Client: My target is an MGMT family protein from Brevibacterium: MDELRAELVLRAAESVPAGRIAPYGMLGRITGTGARFVGRVMAVYGREVPWWRVTNAKGELPPELLTRAREKWHLEGIPLDPPSARIRRCLADEDELRCRWEPRITDIVGATDPVDAGDRTTTEGGP

The starting binder is an antibody Fv: VH: EVQLVESGGGVVQPGGSLRLSCVASGFTSNARTLNWVRQAPGKGLEWVAFVGKYEKLIYYAESVRGRFTISRDDSKNTVFLQMDSLRPEDTAIYYCAKFQLISKYSPGGYYFAHWGQGTLVTVSS VL: QSALTQPASVSGSPGQSITISCTGTTSDVGGLKYVSWYQQHPGKAPKAIIFDVSKRPSGISNRFSGSKFGNTASLTISGLQAEDEADYYCAAPISSVSALFGGGTKVTVL

This is the structural model for those sequences.
């Protein structure tokens, strides 16, 4: 598994606000990795982050986690019982989540390096 | 400006222990990932260990596994390398170094963008 | 088997161009798709001069260029100057967090 990409995914999961849900696909788009990779990262490393805020597209978690997840969901006001009708009411905003995530990864990516920052002396648009 | 400053090097007998520190500054957030890279006298560079933000994201070179322990104190922006059961072949300058990803949005590698000045560890027999 | 092989030394006269090779010994390393290069002056820490095969960090002279062909990466120093006299290391990831360094090349400016 790509451990640096796993670090980036875990930091995105940690950026999900209390009371909100991010589907694997949303975190995959934010981190540029994909839903399958996010799911694998959460399965292996997810216990160190707010894992109850990260679900599949239907708002589901593995059955063995549900008792603990319901406790966390009640504390944060997350209405996932029944899950599919309520996930839209607690979805994190993808753009807001990206904005919360980007400052939390600057130690790895760098805010001003040419890899992601573009030309530091020009405001020409990207493609 | 990003800075990494190592300390804690010294002279120790085989089987002894040392604890190295690396203080990071100049990042826009806490330095959450860090590496140790060593250079034996007159030789090349060898990656030693990595620590991420998360407990399970800690990795060691096979040559030091079980003898070295990397840890962190986020309140002080400091990474530690506890070196136990030291051997003469562990004699080296130890650098802390920081990865930078090539791109956050595409598959890619990394490179060691930032280096400290190093701290010398001598294990004399 | 993972190894990065560099020549032990390369020399050139001021103003010339020199090239340092870095060759992987297996396809496991031979990706070299994220090869990076480091300059180290005596008594100093390494400094990144090339990453991602051919990109330069901010502040690195355009006299340094990198390329890759097959299992060989190359660092070229054009307009060789006295301050280019140093040791040069290639590096490539062998996992997402571990890296392999070449044995280093001493550059001498004649």
């Amino acid at each position: 598994m790509d451990e640096l990409r796993a670090e980036l995914v875990l930091r995105a999961a940690e950026s999900v606000p209390a009371g909100r849900i991010a589907p694997y696909g949303m975190l995959g788009r934010i981190t540029g990795t994909g839903a399958r990779f996010v799911g694998r990262v959460m399965a292996v490393y997810g216990r160190e982050v707010p894992w109850w805020r990260v679900t599949n597209a239907k708002g589901e978690l593995p059955p063995e986690l549900l008792t603990r997840a319901r406790e966390k969901w009640h504390l944060e006001g997350i209405p996932l019982d029944p899950p599919s009708a309520r996930i839209r009411r607690c979805l994190a905003d993808e753009d807001e989540l990206r904005c919360r995530w980007e400052p939390r990864i600057t130690d790895i990516v760098g805010a001003t390096d040419p890899v992601d920052a573009g030309d530091r002396t020009t405001t020409e648009g990207g493609p | 400006e990003v800075q990494l400053v190592e300390s804690g090097g010294g002279v120790v007998q085989p089987g002894g222990s040392l604890r190295l520190s690396c203080v990071a500054s100049g990042f826009t957030s806490n330095a959450r990932t860090l590496n140790w890279v060593r250079q034996a006298p007159g030789k090349g560079l060898e990656w030693v260990a990595f620590v991420g933000k998360y407990e399970k994201l800690i990795y060691y070179a096979e040559s030091v596994r079980g003898r070295f322990t990397i840890s962190r104190d986020d309140s002080k922006n400091t990474v530690f390398l506890q070196m136990d059961s030291l051997r003469p072949e562990d004699t080296a300058i130890y650098y802390c170094a920081k990865f930078q990803l090539i791109s956050k949005y595409s598959p890619g590698g990394y490179y060691f963008a930032h280096w400290g000045q190093g701290t010398l560890v001598t294990v004399s027999s | 088997q993972s190894a990065l092989t560099q020549p032990a030394s390369v020399s050139g006269s001021p103003g010339q161009s020199i090239t340092i090779s870095c060759t992987g010994t297996t396809s496991d390393v031979g990706g070299l798709k994220y090869v990076s290069w480091y300059q180290q002056h005596p008594g100093k820490a390494p400094k990144a001069i090339i990453f991602d095969v051919s990109k330069r960090p901010s502040g690195i002279s355009n006299r340094f260029s990198g390329s890759k062909f097959g299992n060989t990466a190359s660092l070229t120093i054009s307009g060789l100057q006295a301050e280019d006299e140093a040791d040069y290391y290639c590096a490539a990831p062998i996992s997402s967090v571990s890296a392999l360094f070449g044995g280093g090349t001493k550059v001498t400016v004649l």

How does it sit?

Consultant: Every structure and outcome here is computed, not measured, with effects judged by how a structure prediction model scores the interface. Numbering is sequential along each chain, and binder residues carry VH or VL.

VH dominates. In CDR-H2, VH Tyr54 lies against target Glu7, Leu10, Arg11, Glu48 and Val49, while VH Lys53 pairs with target Glu14. In CDR-H3, VH Leu101 sits among target Leu4, Leu8, Ile108 and Val109, and VH Lys98 and Lys104 form salt bridges to target Asp107 and Glu102. VL Ser96 rests on target Glu3.

Client: What does VH tyrosine 59 to arginine do?

Consultant: The modelled interaction gets much stronger. Like tyrosine, arginine at this CDR-H2 position contacts target Glu3 and hydrogen-bonds to target Tyr45. Its positive charge adds a salt bridge to that glutamate, the likely source of the gain. This variant becomes the parent, on which further replacements are made.

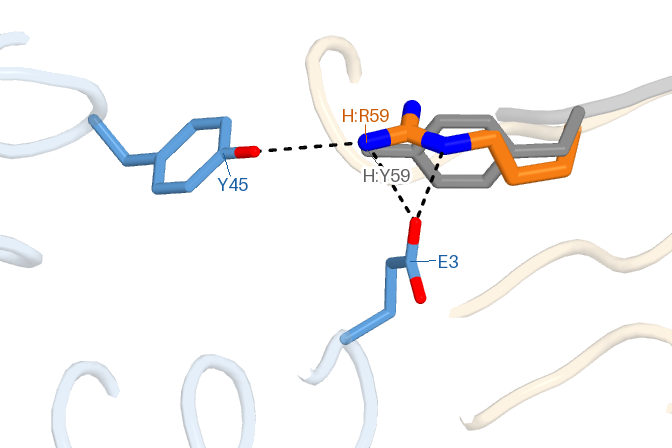
VH tyrosine 59 to arginine, with the old side chain gray, the new one orange, and target Glu3 and Tyr45 blue. Only one of the repeated predictions is pictured each time, with dashes for its possible hydrogen bonds; some don't hold up in repeat predictions, and the text doesn't count them.

Client: And VH serine 29 to alanine with VH phenylalanine 99 to tyrosine?

Consultant: Predicted binding is essentially unchanged, so the parent stays. Alanine gives up only faint CDR-H1 contacts, and either ring at VH 99 leans on target Leu4, with no apparent benefit from the hydroxyl.

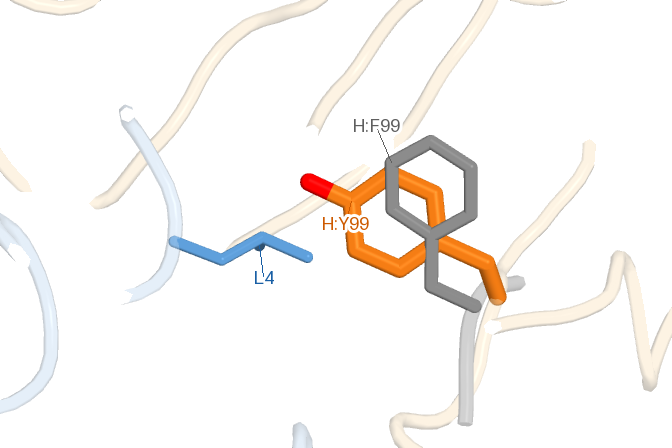
VH phenylalanine 99 to tyrosine beside target Leu4.

Client: What about lysine 56 to asparagine, arginine 59 to tyrosine and glutamine 100 to glutamate, all in VH?

Consultant: That variant is far inferior by the score and is dropped. It has no reliable pose, so its contacts are unknown. Losing the salt bridge to target Glu3 plausibly hurts, but the contacts of VH Lys56 with target Tyr45 and Glu48, and of VH Gln100 with target Val109, are also at stake.

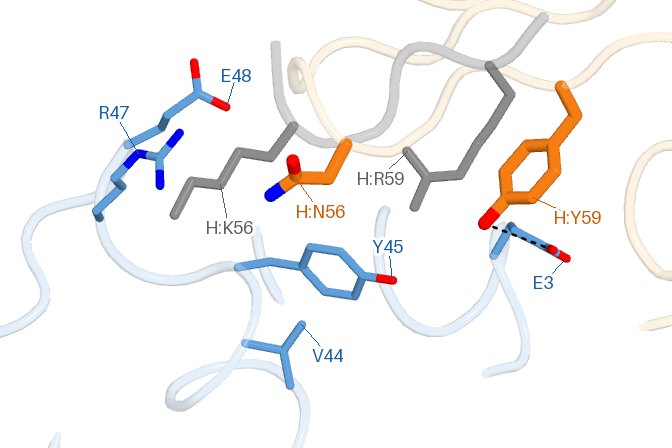
VH arginine 59 to tyrosine and lysine 56 to asparagine, near target Glu3, Tyr45 and Glu48.

Client: How about VH arginine 32 to tyrosine, VH proline 107 to serine and VL alanine 99 to valine?

Consultant: This outperforms the parent in silico, and all three are carried forward. In the parent's CDR-H1, VH Arg32 only grazes target Arg11 and Asp107. Tyrosine settles against both, with a backbone hydrogen bond to the aspartate, and a neutral ring may suit the neighbouring arginine better than another positive charge. VH 107 still just brushes target Arg5 and VL 99 makes no lasting contact, but no replacement can be credited separately.

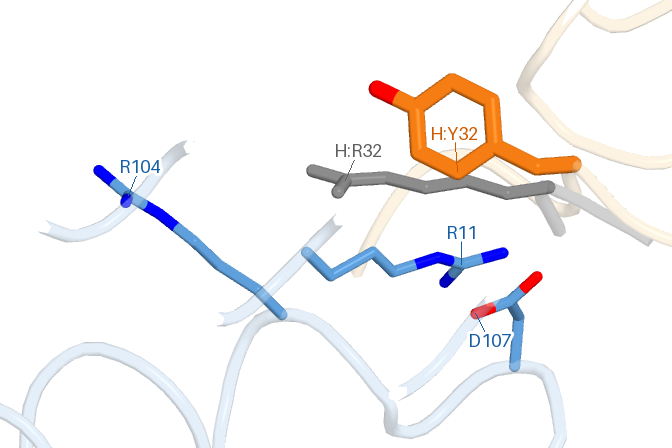
VH arginine 32 to tyrosine near target Arg11, Arg104 and Asp107.

Client: What happens with VH glycine 52 to alanine, arginine 59 to glycine and serine 106 to alanine?

Consultant: Predicted binding is greatly reduced, and the parent stands. Glycine at VH 59 forfeits the bonds to target Glu3 and Tyr45. VH Ala52 still skims target Glu7, while VH Ala106 loses a faint touch on target Arg5. The pose also shifts, and VH Phe50 leaves target Leu4, so the missing arginine may be only part of the cause.

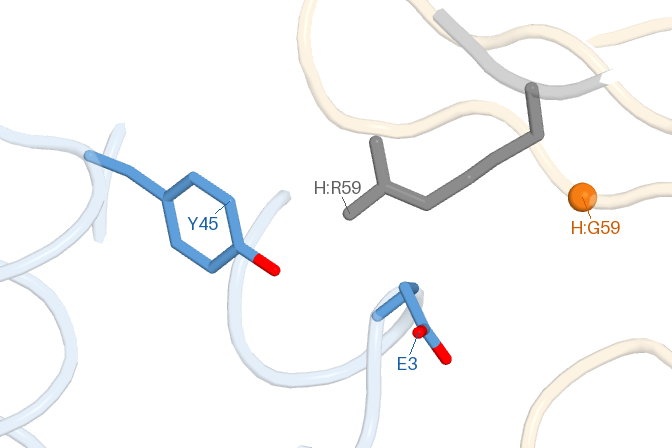
VH arginine 59 to glycine beside target Glu3 and Tyr45.

Client: And VH phenylalanine 99 to isoleucine?

Consultant: It ties with the parent by the score and is not kept. Isoleucine covers target Leu4 as phenylalanine does, suggesting that this hydrophobic contact needs no aromatic ring.

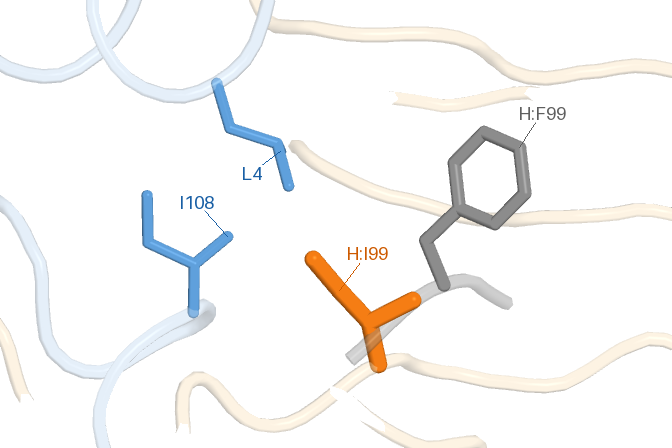
VH phenylalanine 99 to isoleucine with target Leu4 and Ile108.

Client: What of VH glycine 52 to glutamate with VL serine 96 to phenylalanine?

Consultant: The modelled interaction gets far weaker, with no trustworthy pose, and both are discarded. Glutamate would put a negative charge near target Glu7. In CDR-L3, VL Ser96 fits against target Asp2 and Glu3 and hydrogen-bonds to the latter, whereas phenylalanine is bulky and lacks the hydroxyl. Either could be responsible.

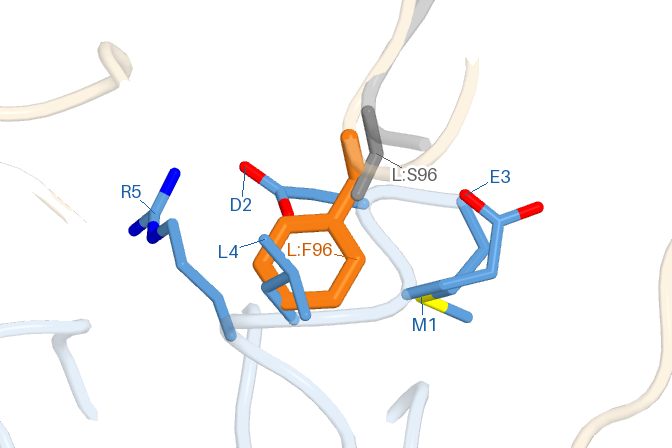
VL serine 96 to phenylalanine, laid onto the parent's pose near target Asp2, Glu3 and Leu4.

Client: Suppose VH phenylalanine 99 to isoleucine comes with VH tyrosine 105 to lysine?

Consultant: Predicted binding holds about level, so the parent remains. Isoleucine again meets target Leu4. VH 105 trades glancing contacts around target Thr31 and Glu102 for one with target Arg5. Nearby, VH Lys104 loses its salt bridge while VH Gln100 gains a hydrogen bond to the backbone of target Val109, changes that may offset each other.

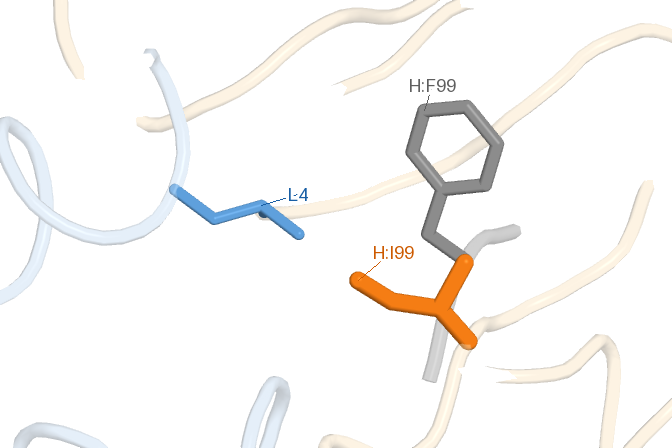
VH phenylalanine 99 to isoleucine beside target Leu4.

Client: And VH tyrosine 105 to lysine alone?

Consultant: It performs much like the parent in silico and is not adopted. Lysine only brushes target Arg5 and Gly32, so this CDR-H3 position appears peripheral with either side chain.

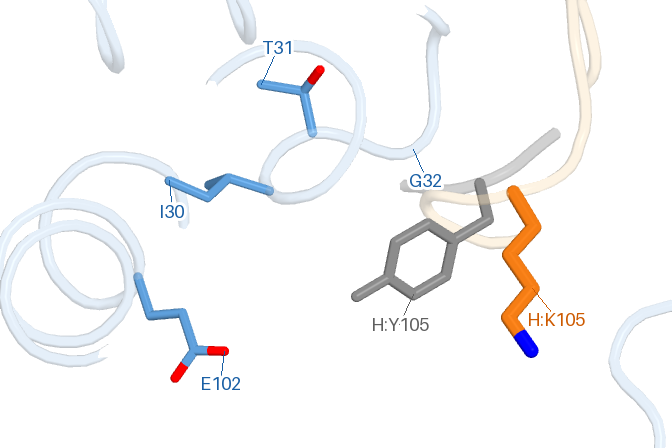
VH tyrosine 105 to lysine near target Ile30, Thr31, Gly32 and Glu102.

Client: What does VH glycine 52 to lysine do?

Consultant: It underperforms badly in silico and is rejected. No dependable pose emerges, although a positive charge might seem suited to nearby target Glu7. The likely problem is room for a side chain, which also fits the alanine and glutamate variants, though those include other replacements.

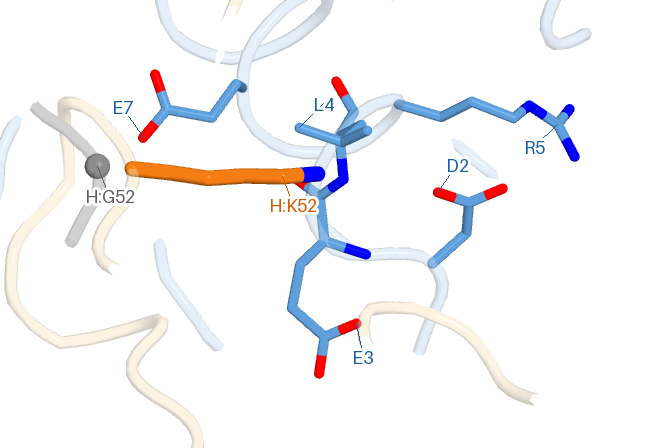
VH glycine 52 to lysine, laid onto the parent's pose near target Glu3, Leu4 and Glu7.

Client: How about VH lysine 56 to tyrosine, lysine 98 to glutamate and serine 107 to glutamine?

Consultant: Predicted binding drops sharply, and none is kept. In the parent, VH Lys98 forms a salt bridge with target Asp107, which glutamate would be expected to repel. VH Lys56 also hydrogen-bonds to the backbone of target Val44, while VH Ser107 is marginal. Without a credible pose, the blame cannot be divided.

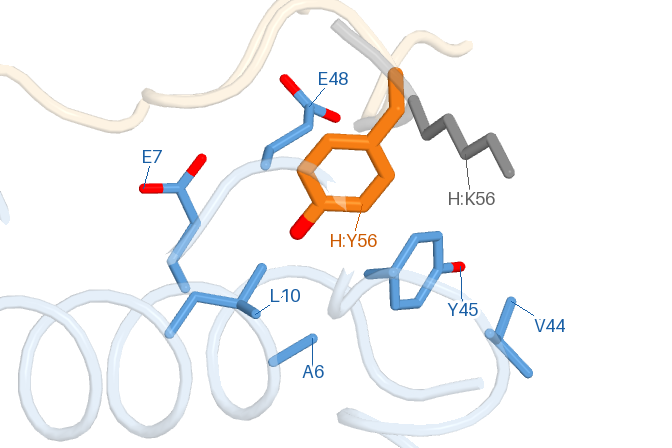
VH lysine 56 to tyrosine, laid onto the parent's pose near target Val44, Tyr45 and Glu48.

Client: And VH tyrosine 32 to phenylalanine, VH leucine 101 to alanine and VL serine 96 to lysine?

Consultant: The variant is inferior by the score, so the parent stays. VH Ala101 keeps its contact and backbone hydrogen bond with target Ile108 but no longer reaches target Leu4 and Leu8. VH Phe32 holds target Asp107 but loses target Arg11, and VL Lys96 comes away from target Asp2 and Glu3. Each loss may contribute.

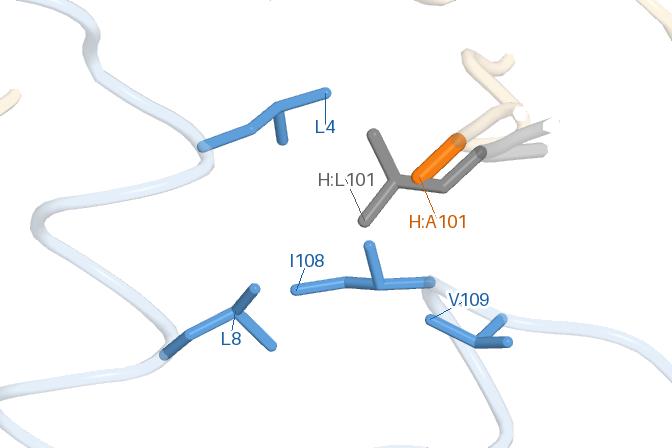
VH leucine 101 to alanine among target Leu4, Leu8, Ile108 and Val109.

Client: What about VH glutamine 100 to glutamate by itself?

Consultant: The modelled interaction is about as strong as before, and the parent is retained. Contact moves from target Val109 to Gly110. The charge seems tolerated, which points to the other replacements in the earlier variant containing it.

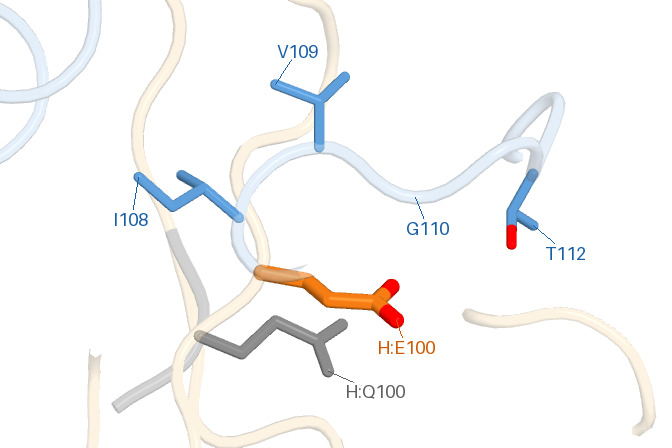
VH glutamine 100 to glutamate near target Val109 and Gly110.

Client: And VH tyrosine 54 to histidine?

Consultant: Predicted binding is much reduced, so tyrosine stays. Histidine hydrogen-bonds to target Glu7 and Glu14, but loses tyrosine's packing against target Glu7, Arg11 and Val49, and its bond to that arginine's backbone. The smaller ring apparently cannot span this site, and polar contacts do not compensate.

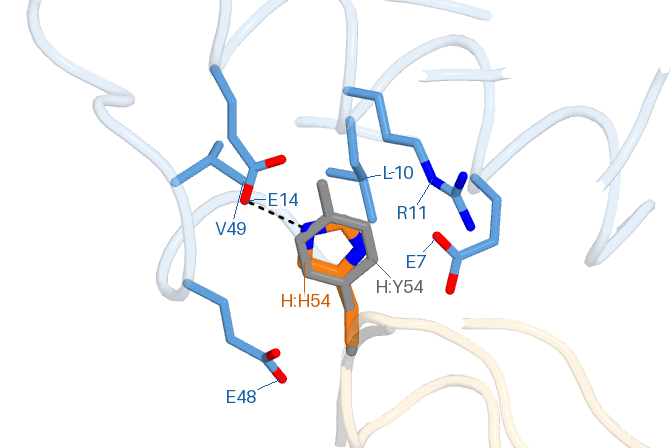
VH tyrosine 54 to histidine among target Glu7, Leu10, Arg11, Glu14, Glu48 and Val49.

Client: What about VH phenylalanine 99 to isoleucine with VL valine 97 to proline?

Consultant: The pair is superior by the score and becomes the parent. VH 99 still meets target Leu4, and VL 97 still meets target Glu3 and Leu4, so these contacts do not explain the gain. Since isoleucine alone is neutral, proline probably matters, alone or in combination, perhaps by stiffening CDR-L3. Elsewhere, VH Lys104 gains contact with target Ile105, while VH Tyr32 loses its contact with target Arg11 and its bond to target Asp107.

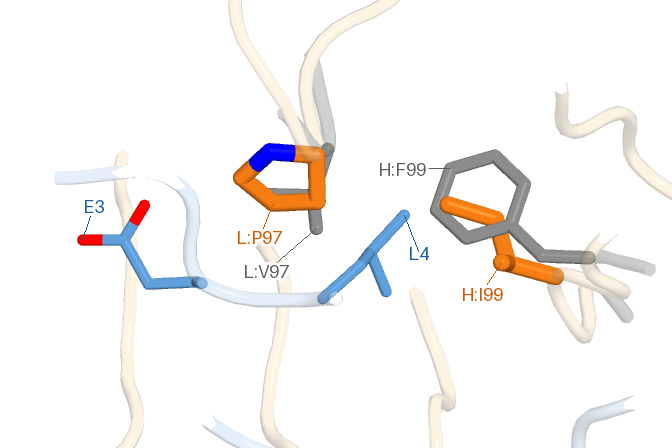
VL valine 97 to proline and VH phenylalanine 99 to isoleucine, beside target Glu3 and Leu4.

Client: And VL serine 96 to arginine with VL proline 97 to histidine?

Consultant: The modelled interaction gets much weaker, with no convincing pose, and neither is kept. In the parent, serine hydrogen-bonds to target Asp2 and the backbone of target Leu4, with proline close alongside. Larger side chains may crowd the start of this helix, despite its inviting negative charge.

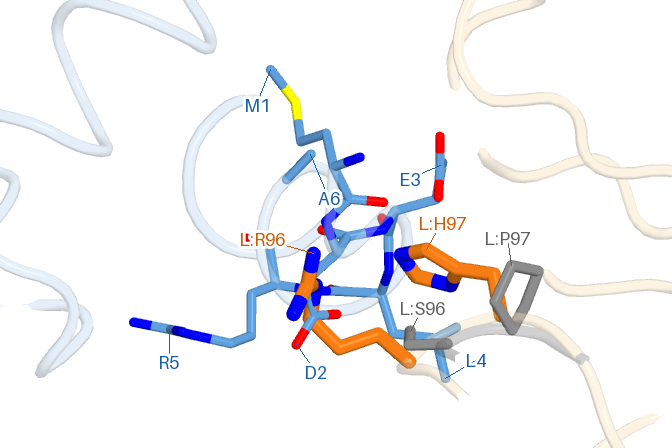
VL serine 96 to arginine and proline 97 to histidine, laid onto the parent's pose near target Asp2, Glu3 and Leu4.

Client: Which design is best overall?

Consultant: The one carrying VH Tyr32, Arg59, Ile99 and Ser107 with VL Pro97 and Val99: VH: EVQLVESGGGVVQPGGSLRLSCVASGFTSNAYTLNWVRQAPGKGLEWVAFVGKYEKLIRYAESVRGRFTISRDDSKNTVFLQMDSLRPEDTAIYYCAKIQLISKYSSGGYYFAHWGQGTLVTVSS VL: QSALTQPASVSGSPGQSITISCTGTTSDVGGLKYVSWYQQHPGKAPKAIIFDVSKRPSGISNRFSGSKFGNTASLTISGLQAEDEADYYCAAPISSPSVLFGGGTKVTVL

It far outperforms the start in silico, and its interface is confidently predicted.

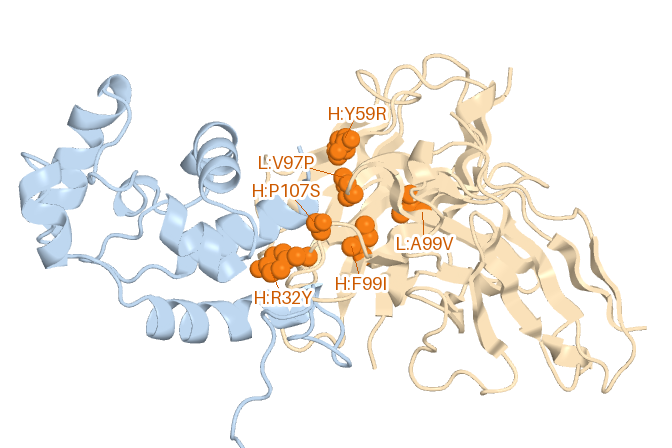
The final complex, with the target pale blue, the binder pale orange and side chains that differ from the start as orange spheres.

Client: So what does this target want from a binder?

Consultant: The predictions favor hydrophobic cover for target Leu4, Leu8 and Ile108, from leucine at VH 101 supported by isoleucine or phenylalanine at VH 99, and a full tyrosine ring at VH 54. Around these, they favor positive side chains facing the target's acids: above all arginine at VH 59 for Glu3, with lysines at VH 53, 98 and 104 near Glu14, Asp107 and Glu102. At the target's N-terminus, they prefer compact residues, serine at VL 96 and proline at VL 97.

VH 100 and 105 look tolerant. The clearest things to avoid are a large side chain replacing VH Gly52 and a smaller ring at VH 54. Combined replacements also argue against bulk at VL 96, an acid at VH 98, and trimming VH 59 or 101.